A methionine at the start of a short helix marks the binding site on the LigA subunit of the aromatic-ring opening dioxygenase LigAB from Alcaligenaceae. An 81-residue helical minibinder was modeled against this site. All structures and changes in binding described here were computed, and none was checked by measurement.

Target sequence: MRETDVTQFLIDITRGQLKQAYAEDSQQVIAASPLSEAMRAAVREQDIAALWLAGVSPMALLYFARLCGWSMERYYACIGEAELTKADQAGSVSEARREPLQKRR

Starting binder sequence: NSLEEAIEIARGKIRRIVEKMKKSFEETGFDDPDEGREQTKFYFQLKMPLLLREFKGFDSEEVEKILDKIFEEEYKKVMNQ

Co-folded model of the target and the binder:
Amino acid sequence: MRETDVTQFLIDITRGQLKQAYAEDSQQVIAASPLSEAMRAAVREQDIAALWLAGVSPMALLYFARLCGWSMERYYACIGEAELTKADQAGSVSEARREPLQKRR
Amino acid sequence: NSLEEAIEIARGKIRRIVEKMKKSFEETGFDDPDEGREQTKFYFQLKMPLLLREFKGFDSEEVEKILDKIFEEEYKKVMNQ
């Protein structure tokens, strides 16, 4: 529910029927949305990394970043950092018990 | 894993990246093939360091060339469906 609702909301405000309403009053459109409060906060704060980590569709997120005025360089850097953080968290289970086979980090 | 096994595991991961992007293009109504390819390539490249970790002991430059070729194959297969 959460990720598909967020993806659809981002499509609606960037390319769909909420585009003009969002441009006129983004705070009201966010407040009226069916999103969780965590996702409303992420949209409100333009927290592209949080939206990416929540599993938002890549093109919907790109359109949202463009709507927010982000350069492509900023966008790529942001999601690159989020992916590195995600990979570290996913690979960190029992990391203290892992024996390094080669130099890692 | 043998090199061949690692390559086929990576092929599956690359295919999933391309499929995710195709779904994203469809649900957003995106229809610019040149930009779509550029974006898909970017997300593949974002995963390249993680893909390369599975090829410890092999020349990274050679593996990267293999994975780039696999990306082109999977991209063509998925996007021409």
């Amino acid at each position: 529910m959460r990720e598909t609702d967020v993806t659809q909301f981002l499509i609606d405000i960037t390319r769909g029927q909420l585009k003009q309403a969002y441009a006129e009053d983004s705070q009201q459109v966010i407040a009226a949305s069916p999103l969780s409060e965590a996702m409303r906060a992420a949209v409100r704060e333009q927290d592209i990394a949080a939206l990416w980590l929540a599993g938002v569709s890549p093109m919907a997120l790109l359109y949202f970043a463009r709507l927010c005025g982000w350069s492509m360089e900023r966008y790529y850097a942001c999601i690159g950092e989020a992916e590195l953080t995600k990979a570290d968290q996913a690979g960190s289970v029992s990391e203290a018990r892992r024996e390094p086979l080669q130099k890692r980090r | 894993n043998s090199l061949e096994e690692a390559i086929e595991i990576a092929r599956g991961k690359i295919r999933r990246i391309v499929e995710k992007m195709k779904k994203s293009f469809e649900e957003t109504g995106f229809d610019d093939p040149d930009e779509g390819r550029e974006q898909t390539k970017f997300y593949f490249q974002l995963k390249m360091p993680l893909l390369l970790r599975e090829f410890k002991g092999f020349d990274s430059e050679e593996v990267e060339k293999i994975l780039d070729k696999i990306f082109e194959e999977e991209y063509k297969k998925v996007m021409n469906q």

The binder's first helix and the following loop lay around that methionine, target Met59, and its neighbors Ser57 and Pro58. Its second helix ran along target Tyr76, Ile79, Glu83 and Ala87. Each mutant was compared with its parent, the best binder up to that point.

## Mutant 1: positions 42 and 47

When phenylalanine 42 to arginine and lysine 47 to leucine were modeled together, the complex was stabilized. In helix 2, Phe42 had packed against target Tyr76 and Ile79, and arginine kept only Tyr76. Leu47 rested against target Glu83, replacing the lysine's salt bridge. Binder Ser24 gained contact with target Pro58, while binder Tyr43 lost both that contact and its hydrogen bond to target Tyr75. These exchanges did not readily explain the gain. Both mutations were carried forward in the new parent.

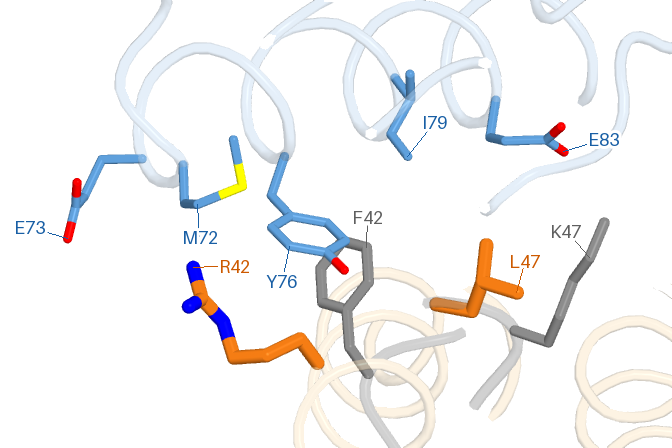
Phenylalanine 42 to arginine and lysine 47 to leucine near target Tyr76, Ile79 and Glu83, with old side chains gray, new ones orange and target residues blue. Dashes in these pictures mark polar contacts in a single prediction; the text counts only contacts that most of the models share.

## Mutant 2: positions 28 and 43

For threonine 28 to isoleucine with tyrosine 43 to proline, predicted binding was far lower, and the binder could not be placed reliably. In the parent, Thr28 of helix 1 touched target Ile11, Met59 and Ala60 and made a backbone hydrogen bond to Arg15, while Tyr43 packed against target Trp52. Proline removed that aromatic ring and probably disturbed helix 2, although the bulkier isoleucine may also have contributed.

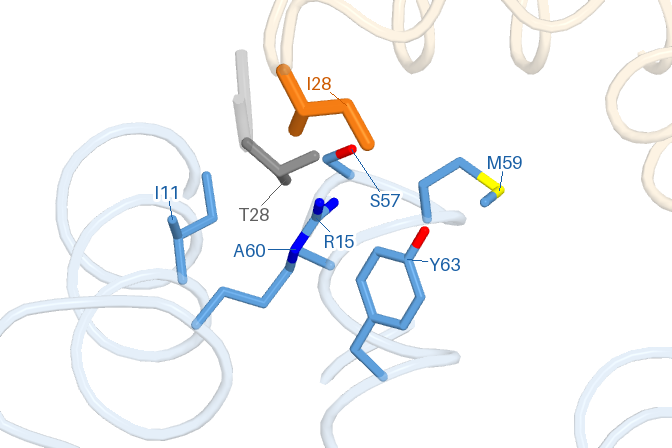
Threonine 28 to isoleucine near target Ile11, Arg15, Met59 and Ala60.

## Mutant 3: positions 35 and 50

Glutamate 35 to methionine and leucine 50 to glutamine came next, and predicted binding worsened. Uncharged Met35 could not maintain the salt bridge to target Arg66. Farther along helix 2, Leu50 had covered target Glu83, Leu84 and Ala87, whereas glutamine reached only Ala87. A polar amide may have suited this largely nonpolar patch poorly, but either loss could have mattered.

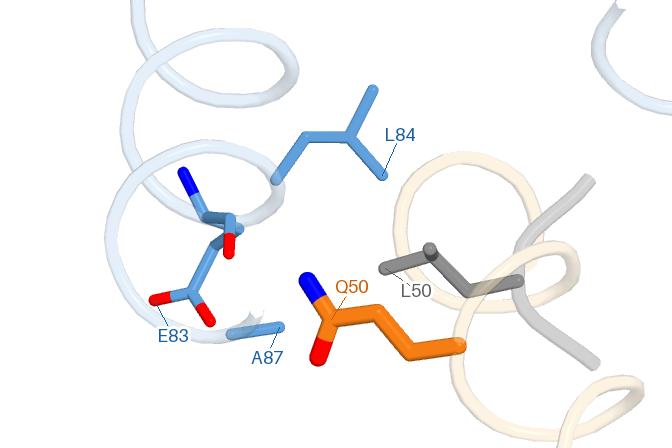
Leucine 50 to glutamine beside target Glu83, Leu84 and Ala87.

## Mutant 4: positions 47 and 50

When introduced into the parent, leucine 47 to isoleucine and leucine 50 to glutamate impaired modeled binding. Ile47 lost touch with target Glu83, and Glu50 no longer held the patch formed by target Glu83, Leu84 and Ala87. A carboxylate so near Glu83 was plausibly repelled. Binder Tyr43 regained its contacts with target Pro58 and Tyr75, apparently without making up the difference.

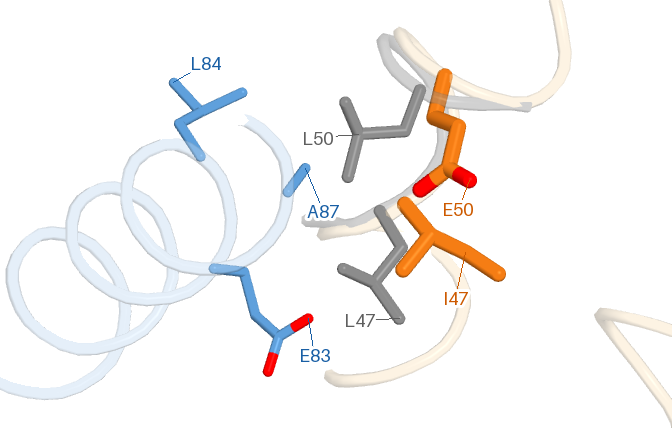
Leucine 47 to isoleucine and leucine 50 to glutamate beside target Glu83, Leu84 and Ala87.

## Mutant 5: positions 25 and 50

Phenylalanine 25 to methionine with leucine 50 to alanine weakened predicted binding. In helix 1, Met25 still packed against target Met59, as the ring had. Ala50 lost the leucine's contacts with target Glu83, Leu84 and Ala87, and the binder shifted on the target. Alanine's methyl group was probably too short, suggesting that this position needed reach as well as nonpolar character.

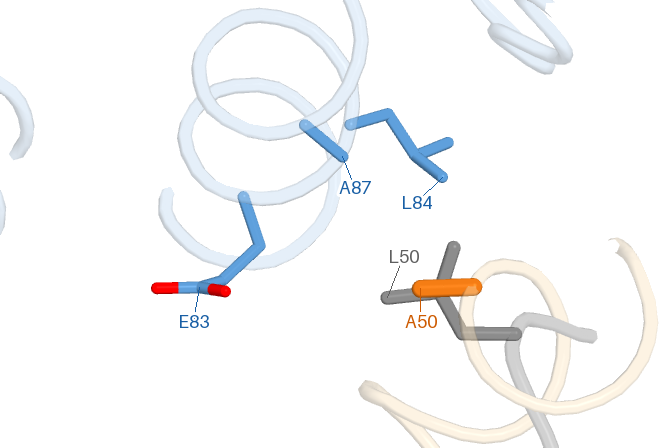
Leucine 50 to alanine opposite target Glu83, Leu84 and Ala87.

## Mutant 6: positions 21 and 28

The mutant combining methionine 21 to histidine and threonine 28 to serine seemed, in the model, to bind far less strongly than the parent. His21 kept target Pro58 but lost Met59. Ser28, lacking threonine's methyl group, only grazed target Ile11, Arg15, Met59 and Ala60. Both mutations thus loosened the hold of helix 1 on Met59, which probably outweighed new contacts such as a hydrogen bond from binder Glu35 to target Tyr63.

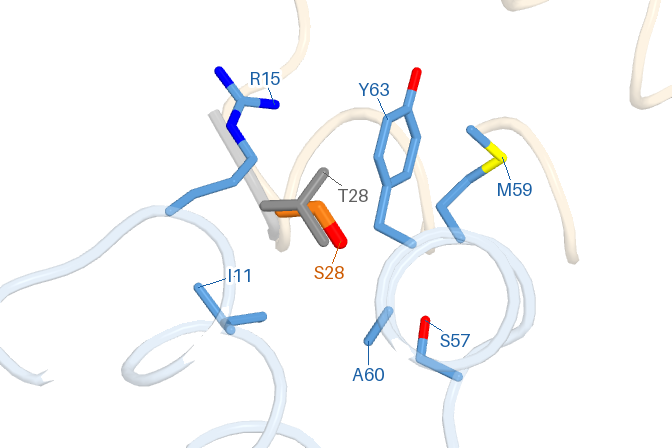
Threonine 28 to serine near target Ile11, Arg15, Met59 and Ala60.

## Mutant 7: positions 39 and 42

When glutamine 39 to aspartate and arginine 42 to glutamate were modeled, the complex was greatly destabilized, and no dependable arrangement emerged. Gln39 had packed against target Met59 and Leu62 and hydrogen-bonded to Tyr76, on which binder Arg42 also rested. The shorter, charged aspartate was probably ill suited to those nonpolar neighbors, and Glu42 may have been repelled by nearby target Glu73.

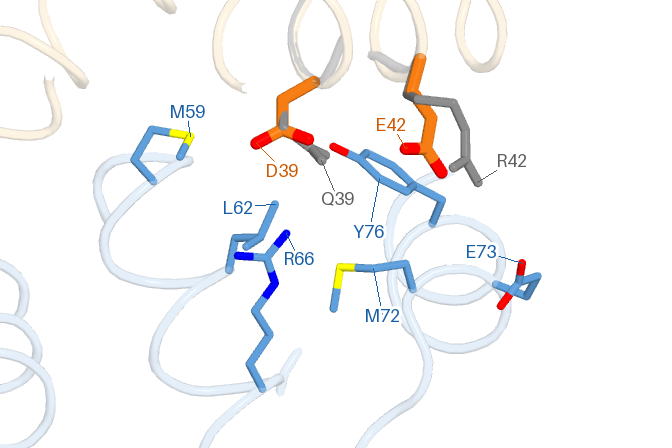
Glutamine 39 to aspartate and arginine 42 to glutamate, overlaid on the parent's pose, near target Met59, Leu62, Glu73 and Tyr76.

## Mutant 8: positions 46 and 47

For leucine 46 to phenylalanine with leucine 47 to proline, computed binding was much lower. Phe46 kept the leucine's contacts with target Tyr76 and Ile79 and added Trp52, Gly80 and Glu83. Pro47 lost target Glu83, as did binder Leu50, and the salt bridge from binder Glu35 to target Arg66 disappeared. Proline cannot donate a helical backbone hydrogen bond, so distortion of helix 2 was a likely cause, leaving the merit of phenylalanine unresolved.

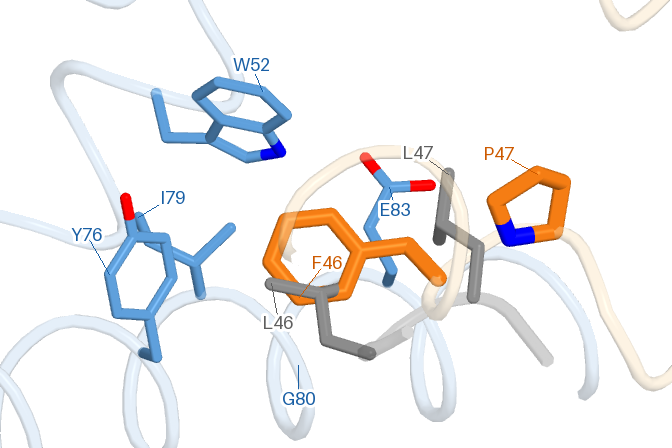
Leucine 46 to phenylalanine and leucine 47 to proline near target Trp52, Tyr76, Ile79 and Glu83.

## Mutant 9: positions 21 and 27

With methionine 21 to leucine and glutamate 27 to isoleucine, predicted binding held. Leucine, similar to methionine in size and hydrophobicity, preserved the packing against target Pro58 and Met59. Ile27 gave up the hydrogen bond to target Ser57 and merely brushed Thr7 and Ile11. That bond appeared dispensable here, though a new one from binder Glu35 to target Tyr63 may have compensated. The parent was retained.

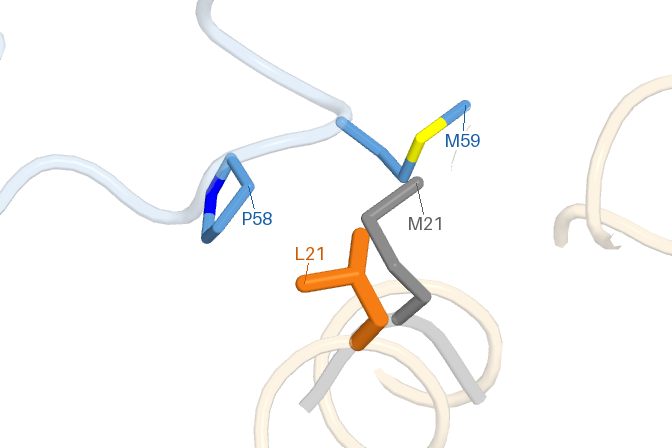
Methionine 21 to leucine against target Pro58 and Met59.

## Mutant 10: positions 24 and 30

Introducing serine 24 to arginine and phenylalanine 30 to leucine severely impaired predicted binding and left the binder's placement uncertain. Ser24 had fitted against target Pro58 and Met59, hydrogen-bonding to Ser57 and to the Met59 backbone. Phe30, in the loop, had also touched Met59. Arginine was probably too large for the serine's close quarters, although this pair alone could not separate the two effects.

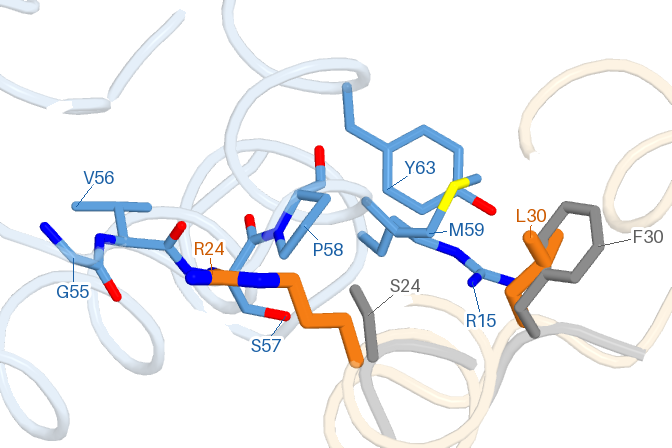
Serine 24 to arginine and phenylalanine 30 to leucine, overlaid on the parent's pose, near target Ser57, Pro58 and Met59.

## Mutant 11: positions 39 and 50

Glutamine 39 to histidine with leucine 50 to isoleucine improved predicted binding. His39 preserved the packing against target Met59 and Leu62 and the hydrogen bond to Tyr76, and Ile50 still covered target Glu83, Leu84 and Ala87. Binder Tyr43 recovered target Pro58 and both packed against and hydrogen-bonded to Tyr75, while binder Glu35 lost its salt bridge to target Arg66. Similar chemistry in new shapes may have seated helix 2 better, but neither mutation could be credited alone. This mutant became the parent.

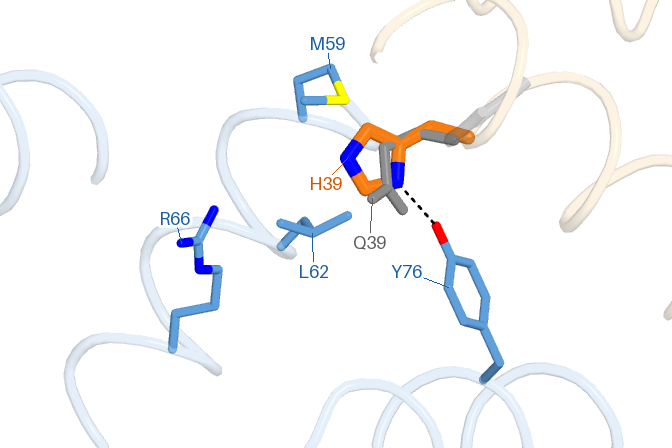
Glutamine 39 to histidine among target Met59, Leu62 and Tyr76.

## Mutant 12: positions 36 and 46

The mutant carrying glycine 36 to lysine and leucine 46 to threonine appeared in the model to bind less strongly than the parent. Neither residue at position 36 made a lasting target contact. Leu46 had spanned target Tyr76, Ile79 and Gly80, whereas the smaller, more polar threonine touched only Ile79. Reduced nonpolar packing was the likelier explanation.

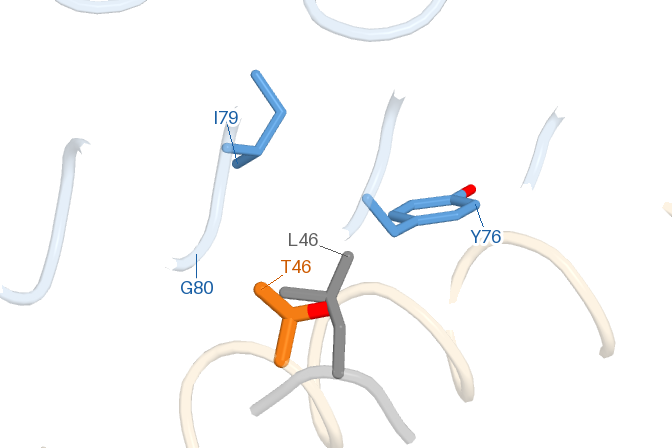
Leucine 46 to threonine beside target Tyr76, Ile79 and Gly80.

## Mutant 13: positions 25 and 35

When phenylalanine 25 to tyrosine and glutamate 35 to tyrosine were modeled, the complex was destabilized. Tyr25 still packed against target Met59, and Tyr35 found no steady partner where glutamate had only grazed target Arg66. Binder Thr28 lost its backbone hydrogen bond to target Arg15. The added bulk may have nudged the end of helix 1, but the contacts did not identify which tyrosine was responsible.

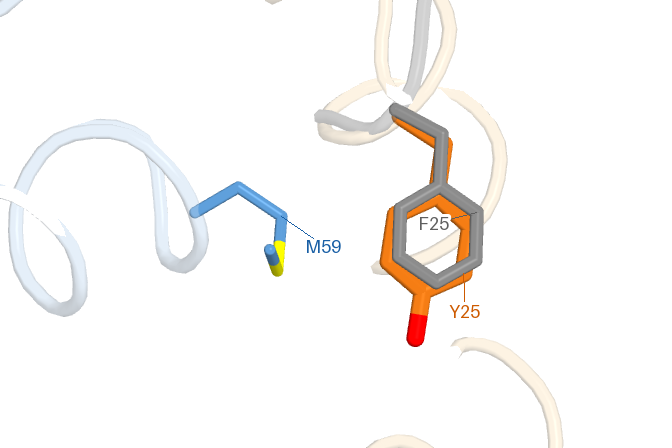
Phenylalanine 25 to tyrosine against target Met59.

## Mutant 14: positions 45 and 52

For glutamine 45 to lysine with leucine 52 to lysine, predicted binding was steady. Both positions lay in helix 2, and neither engaged the target consistently before or after mutation. The added positive charges presumably stayed clear of the interface. Neither was carried forward.

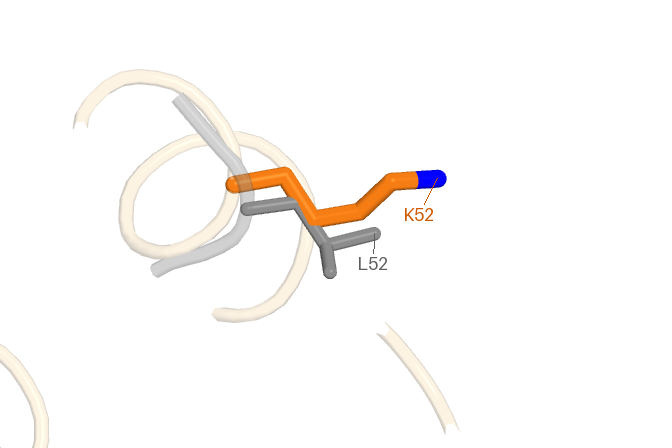
Leucine 52 to lysine, with no target residue near enough to be drawn.

## Mutant 15: positions 30 and 36

With phenylalanine 30 to leucine and glycine 36 to lysine, modeled binding held, and the parent was kept. Leu30 only skimmed target Met59 and Tyr63 where the ring had packed against Met59, and Lys36 again had no steady partner. Binder Tyr43 lost target Pro58 and Tyr75, while binder Thr28 gained target Tyr63. Tolerance of this pair pointed to Arg24 as the main liability in mutant 10, and to Thr46 in mutant 12.

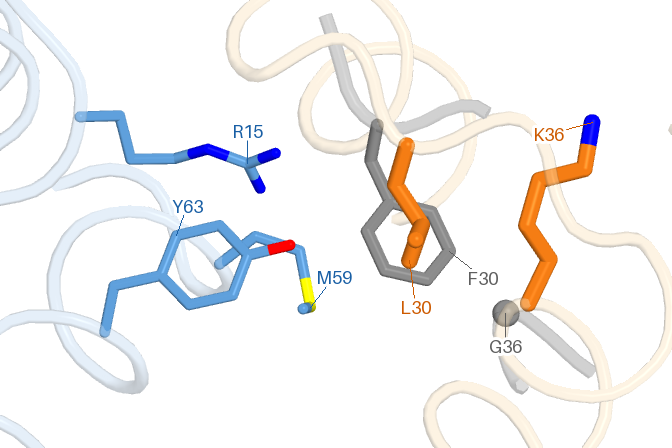
Phenylalanine 30 to leucine and glycine 36 to lysine near target Met59 and Tyr63.

## Mutant 16: positions 52 and 80

When introduced into the parent, leucine 52 to lysine and asparagine 80 to glycine had no appreciable effect on predicted binding. Binder position 52 again made no steady target contact, and neither did position 80, at the end of helix 3. With no interaction evidently gained or lost, the parent stayed in place.

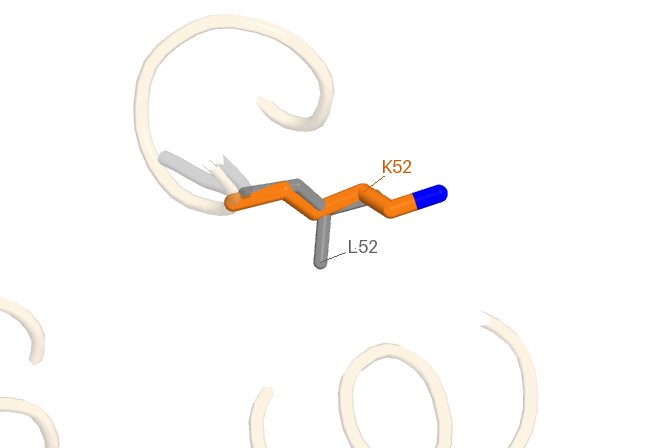
Leucine 52 to lysine, with no target residue in its immediate vicinity.

## Mutant 17: positions 39 and 46

Histidine 39 to arginine with leucine 46 to asparagine greatly weakened predicted binding. Arg39 retained target Leu62 but lost Met59 and the hydrogen bond to Tyr76. Asn46 touched target Tyr76 and hydrogen-bonded to its backbone, but gave up Ile79 and Gly80. One new polar bond was probably poor compensation for lost packing at two central positions.

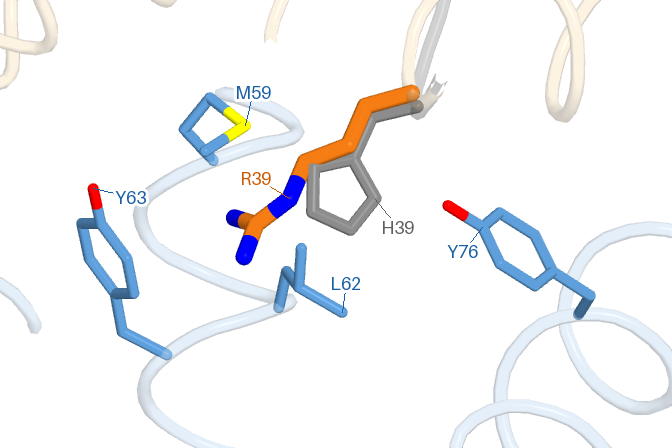
Histidine 39 to arginine near target Met59, Leu62 and Tyr76.

## Mutant 18: positions 27 and 46

The mutant with glutamate 27 to alanine and leucine 46 to valine seemed, by computation, to bind less strongly than the parent. Ala27 lost the hydrogen bond to target Ser57 and barely reached Ile11. Val46 still touched target Tyr76, Ile79 and Gly80, but binder Tyr43 lost its hold on target Tyr75 and Tyr76. Because mutant 9 had tolerated losing the Ser57 bond, a looser fit around the shorter valine was the more plausible cause.

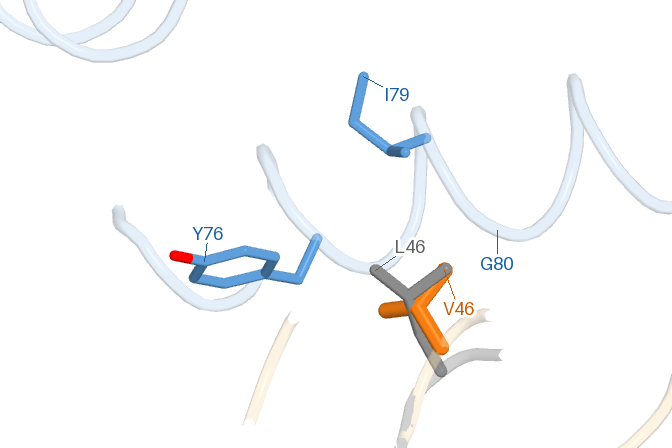
Leucine 46 to valine beside target Tyr76, Ile79 and Gly80.

## Mutant 19: positions 24 and 28

When serine 24 to tyrosine and threonine 28 to tyrosine were modeled, the complex was strongly destabilized, and the binder found no trustworthy position. In the parent, both small residues lay against target Met59, with Ser24 hydrogen-bonded to its backbone and to Ser57, and Thr28 bonded to target Arg15. The aromatic rings probably could not fit, consistent with the earlier mutants that enlarged either position.

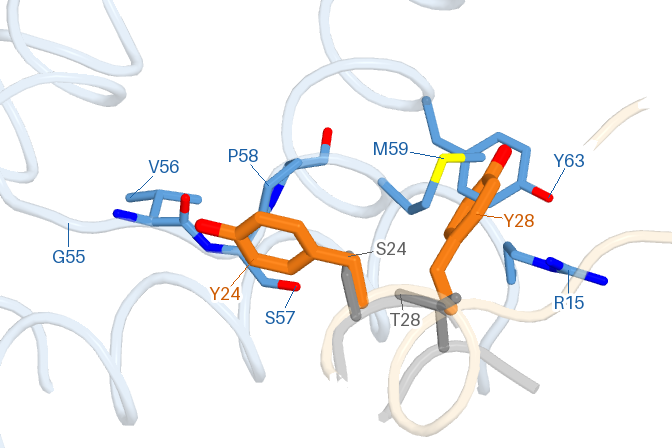
Serine 24 to tyrosine and threonine 28 to tyrosine, overlaid on the parent's pose, near target Arg15, Ser57, Pro58 and Met59.

## What the target favored

The best design was mutant 11, which carried His39, Arg42, Leu47 and Ile50. It was predicted to bind better than the starting binder, and its interface was modeled with confidence.

Final binder sequence: NSLEEAIEIARGKIRRIVEKMKKSFEETGFDDPDEGREHTKRYFQLLMPILLREFKGFDSEEVEKILDKIFEEEYKKVMNQ

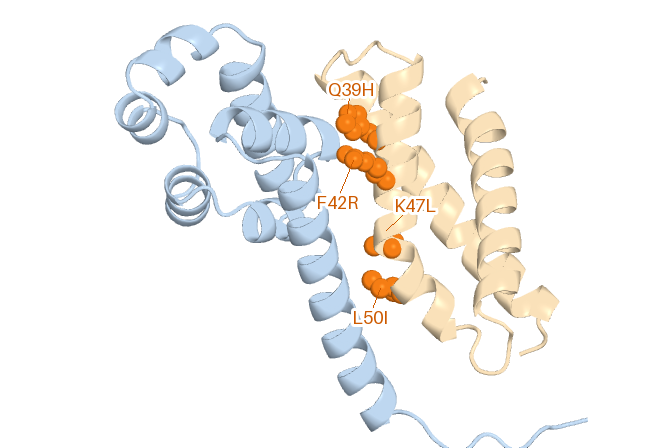
The final complex, with the target pale blue, the binder pale orange and side chains that differ from the start shown as orange spheres.

Because mutations came in pairs, preferences at single positions remained inferences. Around target Pro58 and Met59, the predictions favored close packing by helix 1: methionine or leucine at binder position 21, a small hydrogen-bonding serine at 24, phenylalanine at 25 and threonine at 28. Binder positions 27 and 30 appeared more forgiving.

In helix 2, the predictions favored histidine or glutamine at 39, able to pack against target Met59 and Leu62 while hydrogen-bonding to Tyr76. The best design also placed Arg42 on target Tyr76, Tyr43 among target Trp52, Pro58 and Tyr75, and Leu47 on target Glu83. Leucine was preferred at 46, against target Tyr76 and Ile79, and isoleucine or leucine at 50, against target Leu84 and Ala87. Binder Arg53 formed a salt bridge with target Asp88, though its contribution was never tested.

The predictions disfavored larger side chains at binder positions 24 and 28, charged ones at 39, shorter or polar ones at 46 and 50, and proline within helix 2.